A tryptophan on a β-strand, flanked by a phenylalanine and a tyrosine, gave this site its character: a broad aromatic surface with acidic residues close by. The target was a protein annotated as a serine/threonine protein kinase from unclassified Streptomyces, and the sequence used may be only one domain of it. The binder was a minibinder of three helices. Every structure and every binding outcome described here came from a prediction model, and none was measured in the laboratory.

The target sequence was MRLRRPASTAAAAVAIAAATALAASPAHAAEQWITFSYESPSGGWGYSTVTTGTSLKQLTCDQGTPDGLRTVSHLTMPNGNVHTLHASQGSGKCIDGSYSPMRGTYTLRVCLRNGAYGTDRHCDQNTFQY

The starting binder sequence was VNSKEVLEILVELMDIAIKYAKSKEQVKKVSKLIKEANRKIFRASEEKRDKLIEELVEEVIKILEEQ

This is the structural model for those sequences.
Amino acid sequence: MRLRRPASTAAAAVAIAAATALAASPAHAAEQWITFSYESPSGGWGYSTVTTGTSLKQLTCDQGTPDGLRTVSHLTMPNGNVHTLHASQGSGKCIDGSYSPMRGTYTLRVCLRNGAYGTDRHCDQNTFQY
Amino acid sequence: VNSKEVLEILVELMDIAIKYAKSKEQVKKVSKLIKEANRKIFRASEEKRDKLIEELVEEVIKILEEQ
Repeated sequence: MRLRRPASTAAAAVAIAAATALAASPAHAAEQWITFSYESPSGGWGYSTVTTGTSLKQLTCDQGTPDGLRTVSHLTMPNGNVHTLHASQGSGKCIDGSYSPMRGTYTLRVCLRNGAYGTDRHCDQNTFQY
Repeated sequence: VNSKEVLEILVELMDIAIKYAKSKEQVKKVSKLIKEANRKIFRASEEKRDKLIEELVEEVIKILEEQ
């Protein structure tokens, strides 16, 4: 394998980010799960997290190149109820919801969508137990 | 590293993968790796988080440097 300039640049960028992050002093960790969408052809993408605490927090954020698409997350609860959030206020903007936790299997799916009623595209998901 | 800072690192790693990957397969590998590591990192104590993050970074670099 031969490294190209972009691969060498990527390695350097990752190393800088890690060094900066290791300076912080954290408290005890919550559990968290994350799902990323796949990127659109224009470079937009998004993510969602589920974080434990006194309640279950679903965070959904739009990311990447502004492309007119929103990020949509679907959190399927163990009882089959689905919580859907739309991050539609631009790249780098987030929305959240909070719910009573329950034991069981969750699925957190994240997609991109053109408008509130468009088709989900570029989806990926994470299935986890709580 | 607190929970917000961990999330920021994970998002930044994903942003780097999208920008610098040679293929969509590398992006998928990084995405899967971050999803799997995230649970362990968030559950860990502060000192163990730093090591787990360093290990994740090394694996991301390895993926992005593959042919």

The tryptophan was the target's W45, with F36 and Y47 as its aromatic neighbors. Binder helix 1 covered this patch in the starting model: M14 touched F36 and W45, D15 and I18 also met W45, and L7 and V11 reached Y47. Binder helix 2 ran past a second target tryptophan, W33, which R39 contacted. On the same helix, K35 formed a salt bridge with the target's D124, N38 hydrogen-bonded to the backbone of Q32, and F42 lay against A30, E31 and Q32. Helices 1 and 3 also touched the target's alanine-rich N-terminal segment, through residues such as I16, V57 and I61.

The first mutant carried E12->L on binder helix 1, and it scored level with the parent sequence, which was kept. E12 had made only a glancing contact with the target's A17, and L12 made no steady one. With so little at stake there, losing the negative charge probably cost nothing at the interface.

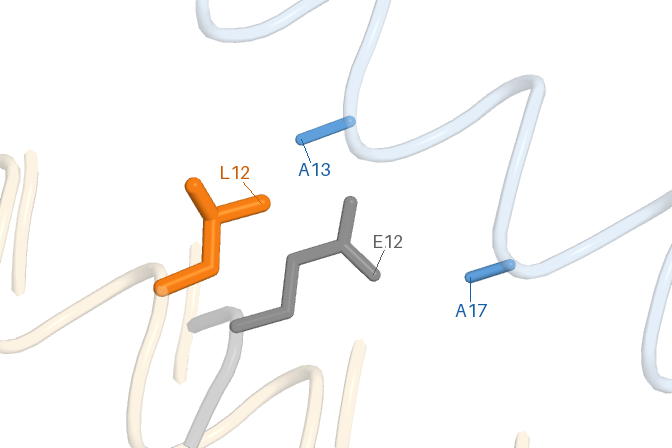
Close-up of E12->L near the target's A13 and A17, with the old side chain in gray, the new one in orange and the target's residues in blue. Only one of the repeated predictions is pictured each time, with dashes for its possible hydrogen bonds; the text goes by what most predictions agree on, which may be fewer bonds.

M14->F/I18->V changed two helix 1 residues facing the aromatic patch. This mutant was superior to the parent sequence by the score, so both changes were carried forward. F14 kept M14's contacts with the target's F36 and W45, and V18 kept I18's contacts with E39 and W45. An aromatic ring at 14 plausibly suited an aromatic surface, but the two changes came together and neither can be credited alone.

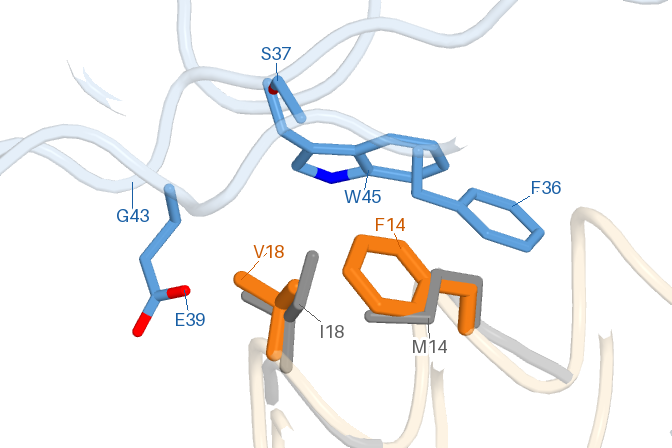
Close-up of M14->F/I18->V, with the target's F36, S37, E39, G43 and W45 drawn.

F42->H, toward the end of helix 2, gave a mutant that scored about the same as the parent sequence, and F42 stayed. Both side chains rested on the target's Q32. The binder's E46 also gained a hydrogen bond to the backbone of A27, without a visible effect on the score. Histidine is aromatic like phenylalanine, which may be why the swap was tolerated.

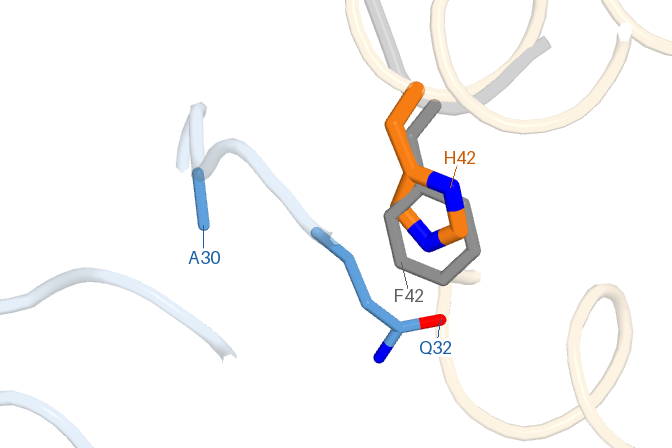
Close-up of F42->H, with the target's A30 and Q32 drawn.

S31->T/L64->I paired a helix 2 change with one on helix 3. The mutant was expected to be a much weaker binder than the parent sequence, and neither change was kept. S31 had lightly touched the target's F36 and D124, whereas T31 settled against F36. L64 had no steady partner, and I64 only brushed A10. These contacts don't explain so large a drop, and the pair leaves open which change caused it.

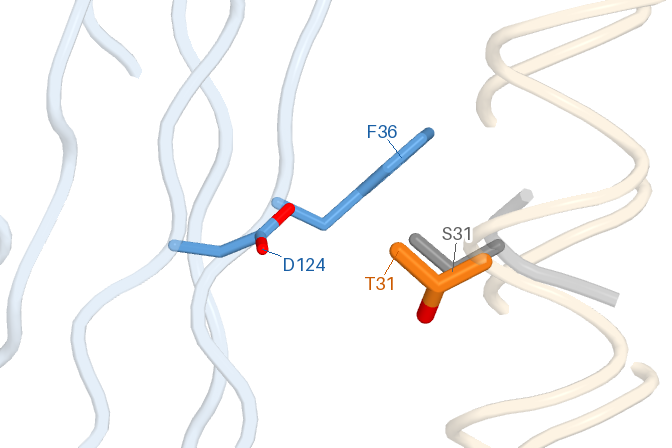
Close-up of S31->T, with the target's F36 and D124 drawn.

V1->L altered the loop residue at the binder's N-terminus, and the mutant scored on a par with the parent sequence, which remained in place. Neither V1 nor L1 had a steady contact with the target. The swap of one nonpolar side chain for another, away from the interface, gave the score little to respond to.

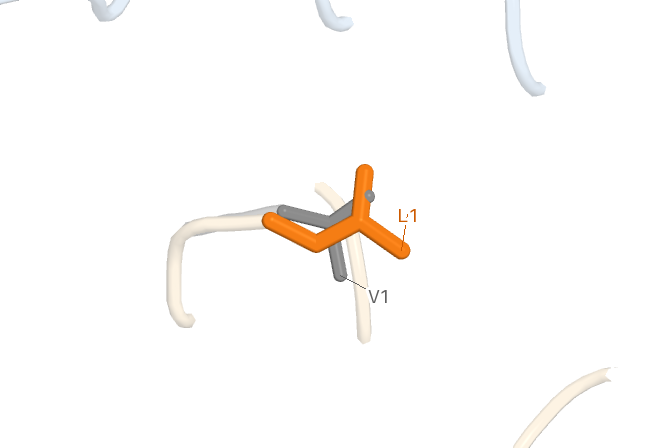
Close-up of V1->L, with the old binder laid onto the new pose and no target residue near enough to draw.

L10->R/E12->D changed two positions on helix 1. The mutant scored far below the parent sequence, and both changes were dropped. L10 had lightly touched the target's F36, while E12 had no steady contact. The model could not place the mutant reliably, so its new contacts can't be read. Since E12->D keeps the charge, suspicion falls on the large, charged arginine that replaced a nonpolar leucine, though it was not tested alone.

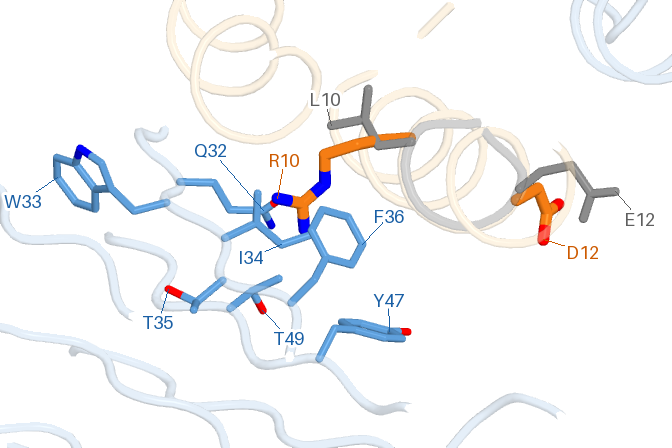
Close-up of L10->R/E12->D, with the mutant laid onto the earlier pose and the target's Q32, W33, I34, T35, F36, Y47 and T49 drawn.

L13->F/V27->I enlarged one nonpolar side chain on helix 1 and another on helix 2. By the score this mutant was inferior to the parent sequence, which was retained. F13 gained a contact with the target's V14 that L13 had lacked, while I27 kept V27's faint touch on E39 but lost the one on Y38. An added contact in the N-terminal segment did not bring a higher score, and the contacts don't say why the pair fell short.

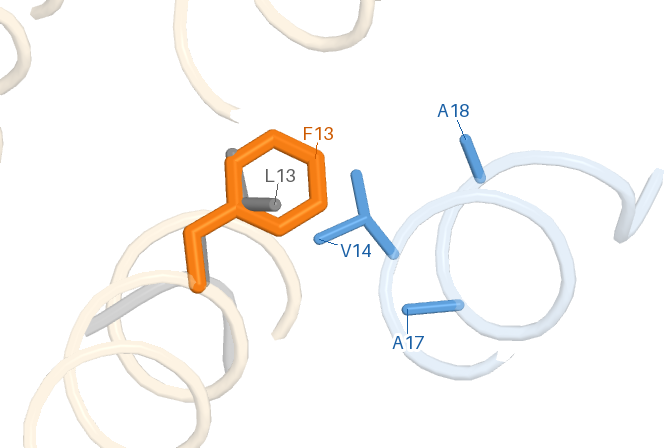
Close-up of L13->F, with the target's V14, A17 and A18 drawn.

F42->H/L64->K returned to position 42 and added a charge on helix 3. The mutant was expected to be a weaker binder than the parent sequence, so neither change went forward. H42 again met the target's Q32, and K64, like L64, found no steady partner, yet the whole pose shifted. F42->H alone had scored level against this same parent, which points to the lysine or to the combination. A charge in place of a nonpolar side chain may have disturbed the binder itself.

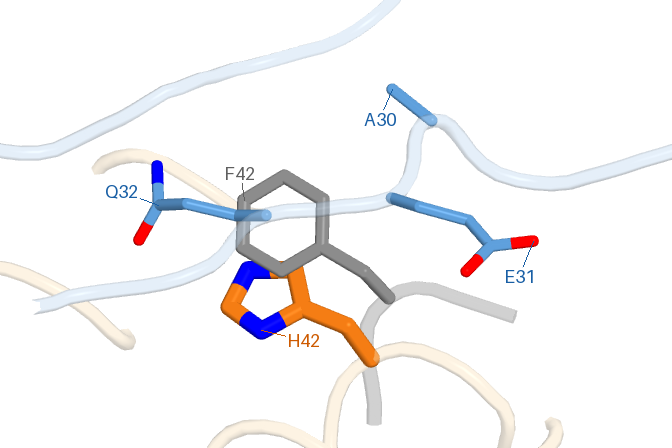
Close-up of F42->H in the mutant that also carried L64->K, with the target's A30, E31 and Q32 drawn.

R39->P, in helix 2 opposite the target's W33, produced a mutant that scored above the parent sequence, and P39 was carried forward. R39 had only grazed Q32 and W33, while P39 sat firmly against W33. Its neighbor N38 gained contacts with Q32 and W33 and exchanged a hydrogen bond to the backbone of Q32 for one to the backbone of I34. A compact, nonpolar side chain probably suited the tryptophan better than a long, charged one.

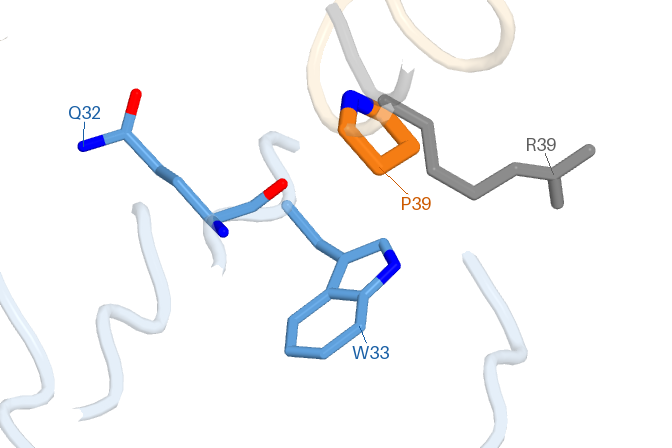
Close-up of R39->P, with the target's Q32 and W33 drawn.

L7->F/F42->L exchanged side chain types at two contact positions. The mutant was inferior to the parent sequence by the score, and L7 and F42 stayed. F7 kept L7's contact with the target's T49 and added Q32 and I34. L42 held only Q32, whereas F42 had also touched A30, E31 and T51. The smaller side chain's lost reach is a possible reason, but the changes were not separated.

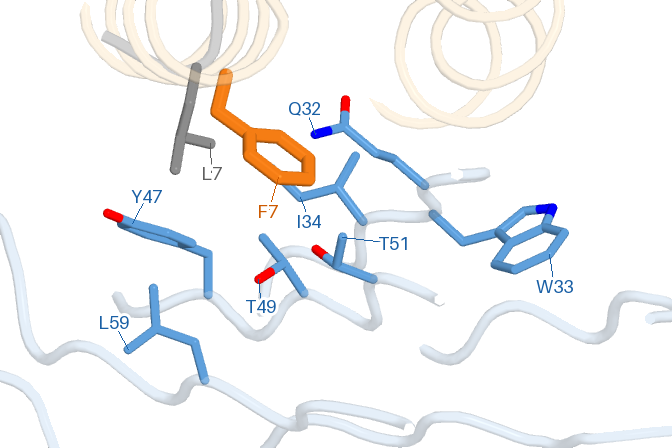
Close-up of L7->F, with the target's Q32, W33, I34, Y47, T49, T51 and L59 drawn.

N38->H/P39->I altered neighboring residues on helix 2, and the mutant scored below the parent sequence, which kept N38 and P39. H38 still hydrogen-bonded to the target's Q32 and touched Q32, W33 and I34, but it lost N38's hydrogen bond to the backbone of I34. I39 still met W33, and F42 lost T51. The missing hydrogen bond may have contributed, although the isoleucine can't be cleared.

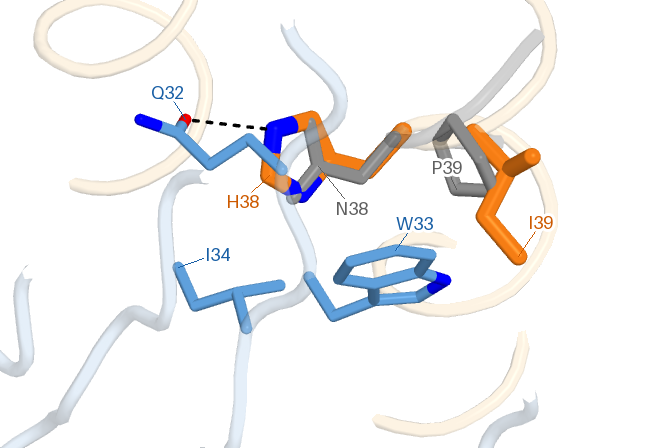
Close-up of N38->H/P39->I, with the old binder laid onto the new pose and the target's Q32, W33 and I34 drawn.

D15->E/I34->Y changed one residue on each of the two main contacting helices. The mutant was expected to be a far weaker binder than the parent sequence, and both changes were rejected. E15 still touched the target's W45 and Y34 still touched F36, but the pose shifted and V18 lost W45. Because D15->E preserves the charge, the bulkier, more polar tyrosine is the likelier culprit, an inference the pair can't confirm.

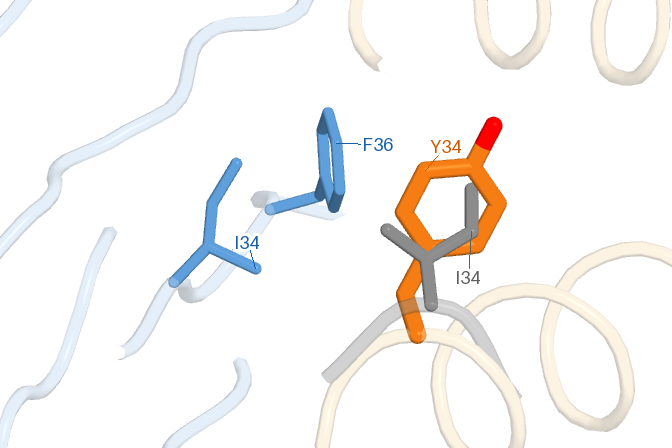
Close-up of I34->Y, with the old binder laid onto the new pose and the target's I34 and F36 drawn.

K28->E/P39->Q reversed a charge and replaced the proline, both on helix 2. The mutant scored lower than the parent sequence, so K28 and P39 remained. E28 only skimmed the target's Y38, which K28 had contacted well, while Q39 stayed on W33. F14 gained Y38, and V18 gained S42, including a backbone-to-backbone hydrogen bond, but lost E39. V11 lost W45 and N38 lost Q32. A negative charge near the acidic E39 was probably unwelcome, though Q39 may share the blame.

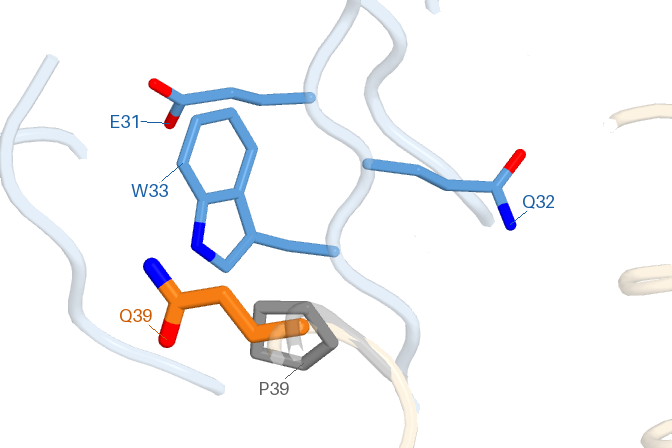
Close-up of P39->Q, with the old binder laid onto the new pose and the target's E31, Q32 and W33 drawn.

K35->N shortened a helix 2 side chain and removed its charge. This mutant was inferior to the parent sequence by the score, and K35 was kept. K35 had formed a salt bridge with the target's D124, hydrogen-bonded to the backbone of Q125 and touched N126. N35 held only N126, now with a hydrogen bond, and the pose shifted. Neutral asparagine could not replace the salt bridge, which is the likely reason for the lower score.

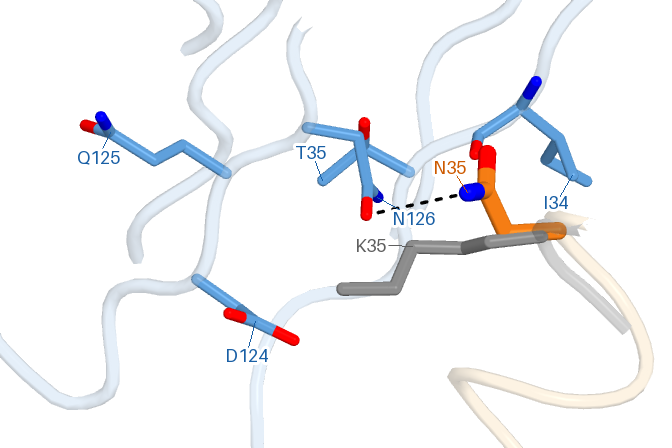
Close-up of K35->N, with the target's I34, T35, D124, Q125 and N126 drawn.

S31->M/P39->I put larger side chains at two helix 2 positions. The mutant scored far below the parent sequence, which was left unchanged. M31 reached the target's F36 and Y38, and I39 stayed on W33, but N38 lost its contacts with Q32 and W33, and V11 lost W45. Methionine's bulk may have disturbed the fit around it, though the two changes can't be told apart.

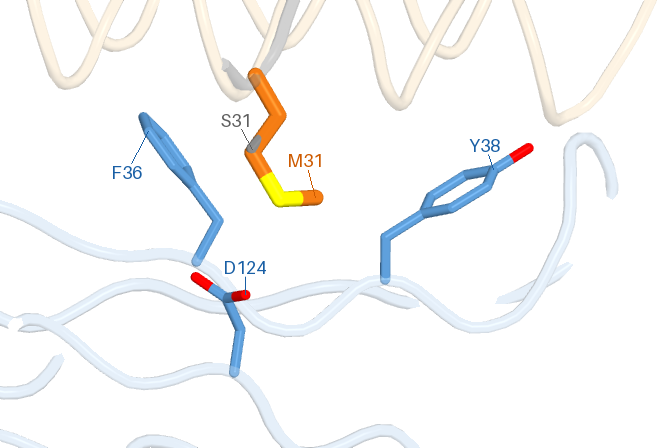
Close-up of S31->M, with the old binder laid onto the new pose and the target's F36, Y38 and D124 drawn.

V18->H/V27->K introduced two more polar side chains facing the target's E39. The mutant was expected to be a much weaker binder than the parent sequence, and both valines stayed. K27 did form a salt bridge with E39, but H18 lost W45 and only skimmed E39, and the pose shifted. The new charge pair evidently did not make up for the rest, and a polar side chain in place of V18 is one plausible cause.

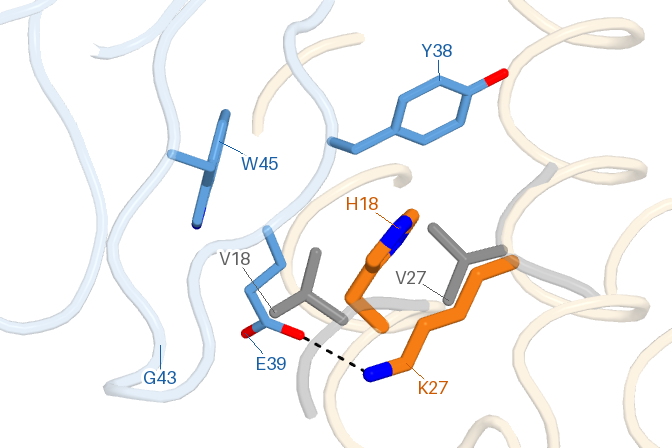
Close-up of V18->H/V27->K, with the target's Y38, E39, G43 and W45 drawn.

F14->M/V27->I restored the original methionine on helix 1 and lengthened a helix 2 valine. The mutant scored much the same as the parent sequence, which was not replaced. M14 kept F14's contacts with the target's F36 and W45, and I27 still brushed E39. K35 gained F36, while V11 lost W45. Both side chains at 14 are large and nonpolar, which may be why either served.

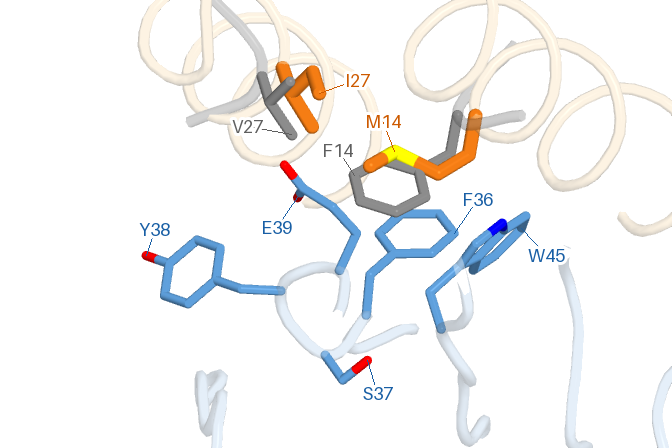
Close-up of F14->M/V27->I, with the target's F36, S37, Y38, E39 and W45 drawn.

F42->I/R43->K changed adjacent residues near the end of helix 2, and the mutant was neither superior nor inferior to the parent sequence, which therefore stood. I42 kept the target's E31 and Q32 but gave up A30 and T51. K43 preserved R43's salt bridge with E31, as expected when one positive side chain replaces another.

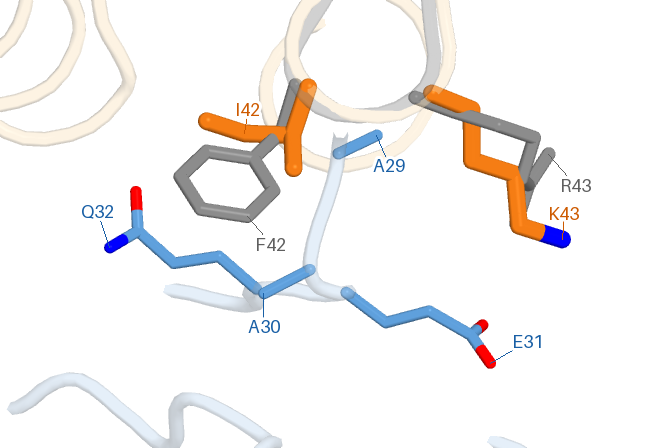
Close-up of F42->I/R43->K, with the old binder laid onto the new pose and the target's A29, A30, E31 and Q32 drawn.

The best design overall was therefore the parent sequence carrying M14->F, I18->V and R39->P, and it was expected to be a far stronger binder than the starting design. Its modelled interface was confident and lay on helices 1 and 2, without the starting design's contacts to the target's N-terminal segment.

The best binder sequence was VNSKEVLEILVELFDIAVKYAKSKEQVKKVSKLIKEANPKIFRASEEKRDKLIEELVEEVIKILEEQ

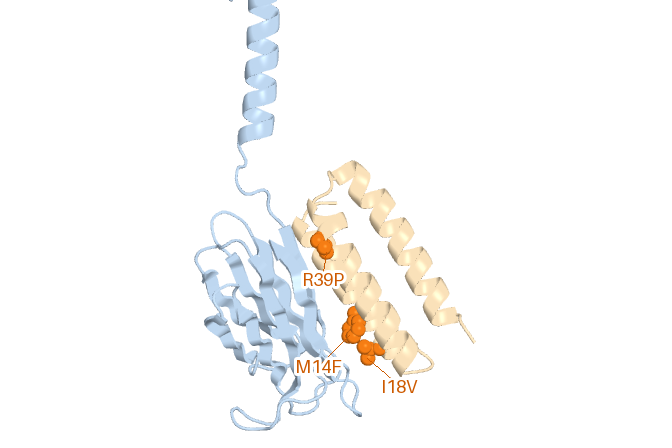
The whole complex, with the target in pale blue, the binder in pale orange and the side chains that differ from the start as orange spheres.

For the target's F36 and W45, the predictions favored nonpolar side chains from helix 1. Position 14 accepted phenylalanine or methionine, and valine served at 18, where histidine appeared in a mutant that scored far lower. L10->R and I34->Y also belonged to heavily penalized pairs, so charge at 10 and a larger, more polar group at 34 look risky near F36. S31 seemed best left small, since threonine and methionine both came with large drops, each alongside another change.

At the target's W33, proline at 39 was the best choice tried, and its advantage over arginine was tested alone. Isoleucine and glutamine kept the contact but appeared only in lower-scoring pairs. N38 was worth keeping beside it for its hydrogen bonds to Q32 and the backbone of I34.

The acidic residues called for positive charge. K35, opposite D124, had the clearest support, because asparagine alone lowered the score. K28 near Y38 and E39 should probably stay positive, and either arginine or lysine at 43 could pair with E31. An extra salt bridge was no guarantee, as V27->K showed in its pair. Position 42 was more forgiving: histidine alone and isoleucine beside R43->K held level, while leucine fell short only together with L7->F. Positions 1 and 12 offered little to gain, since V1->L and E12->L left the score about where it was.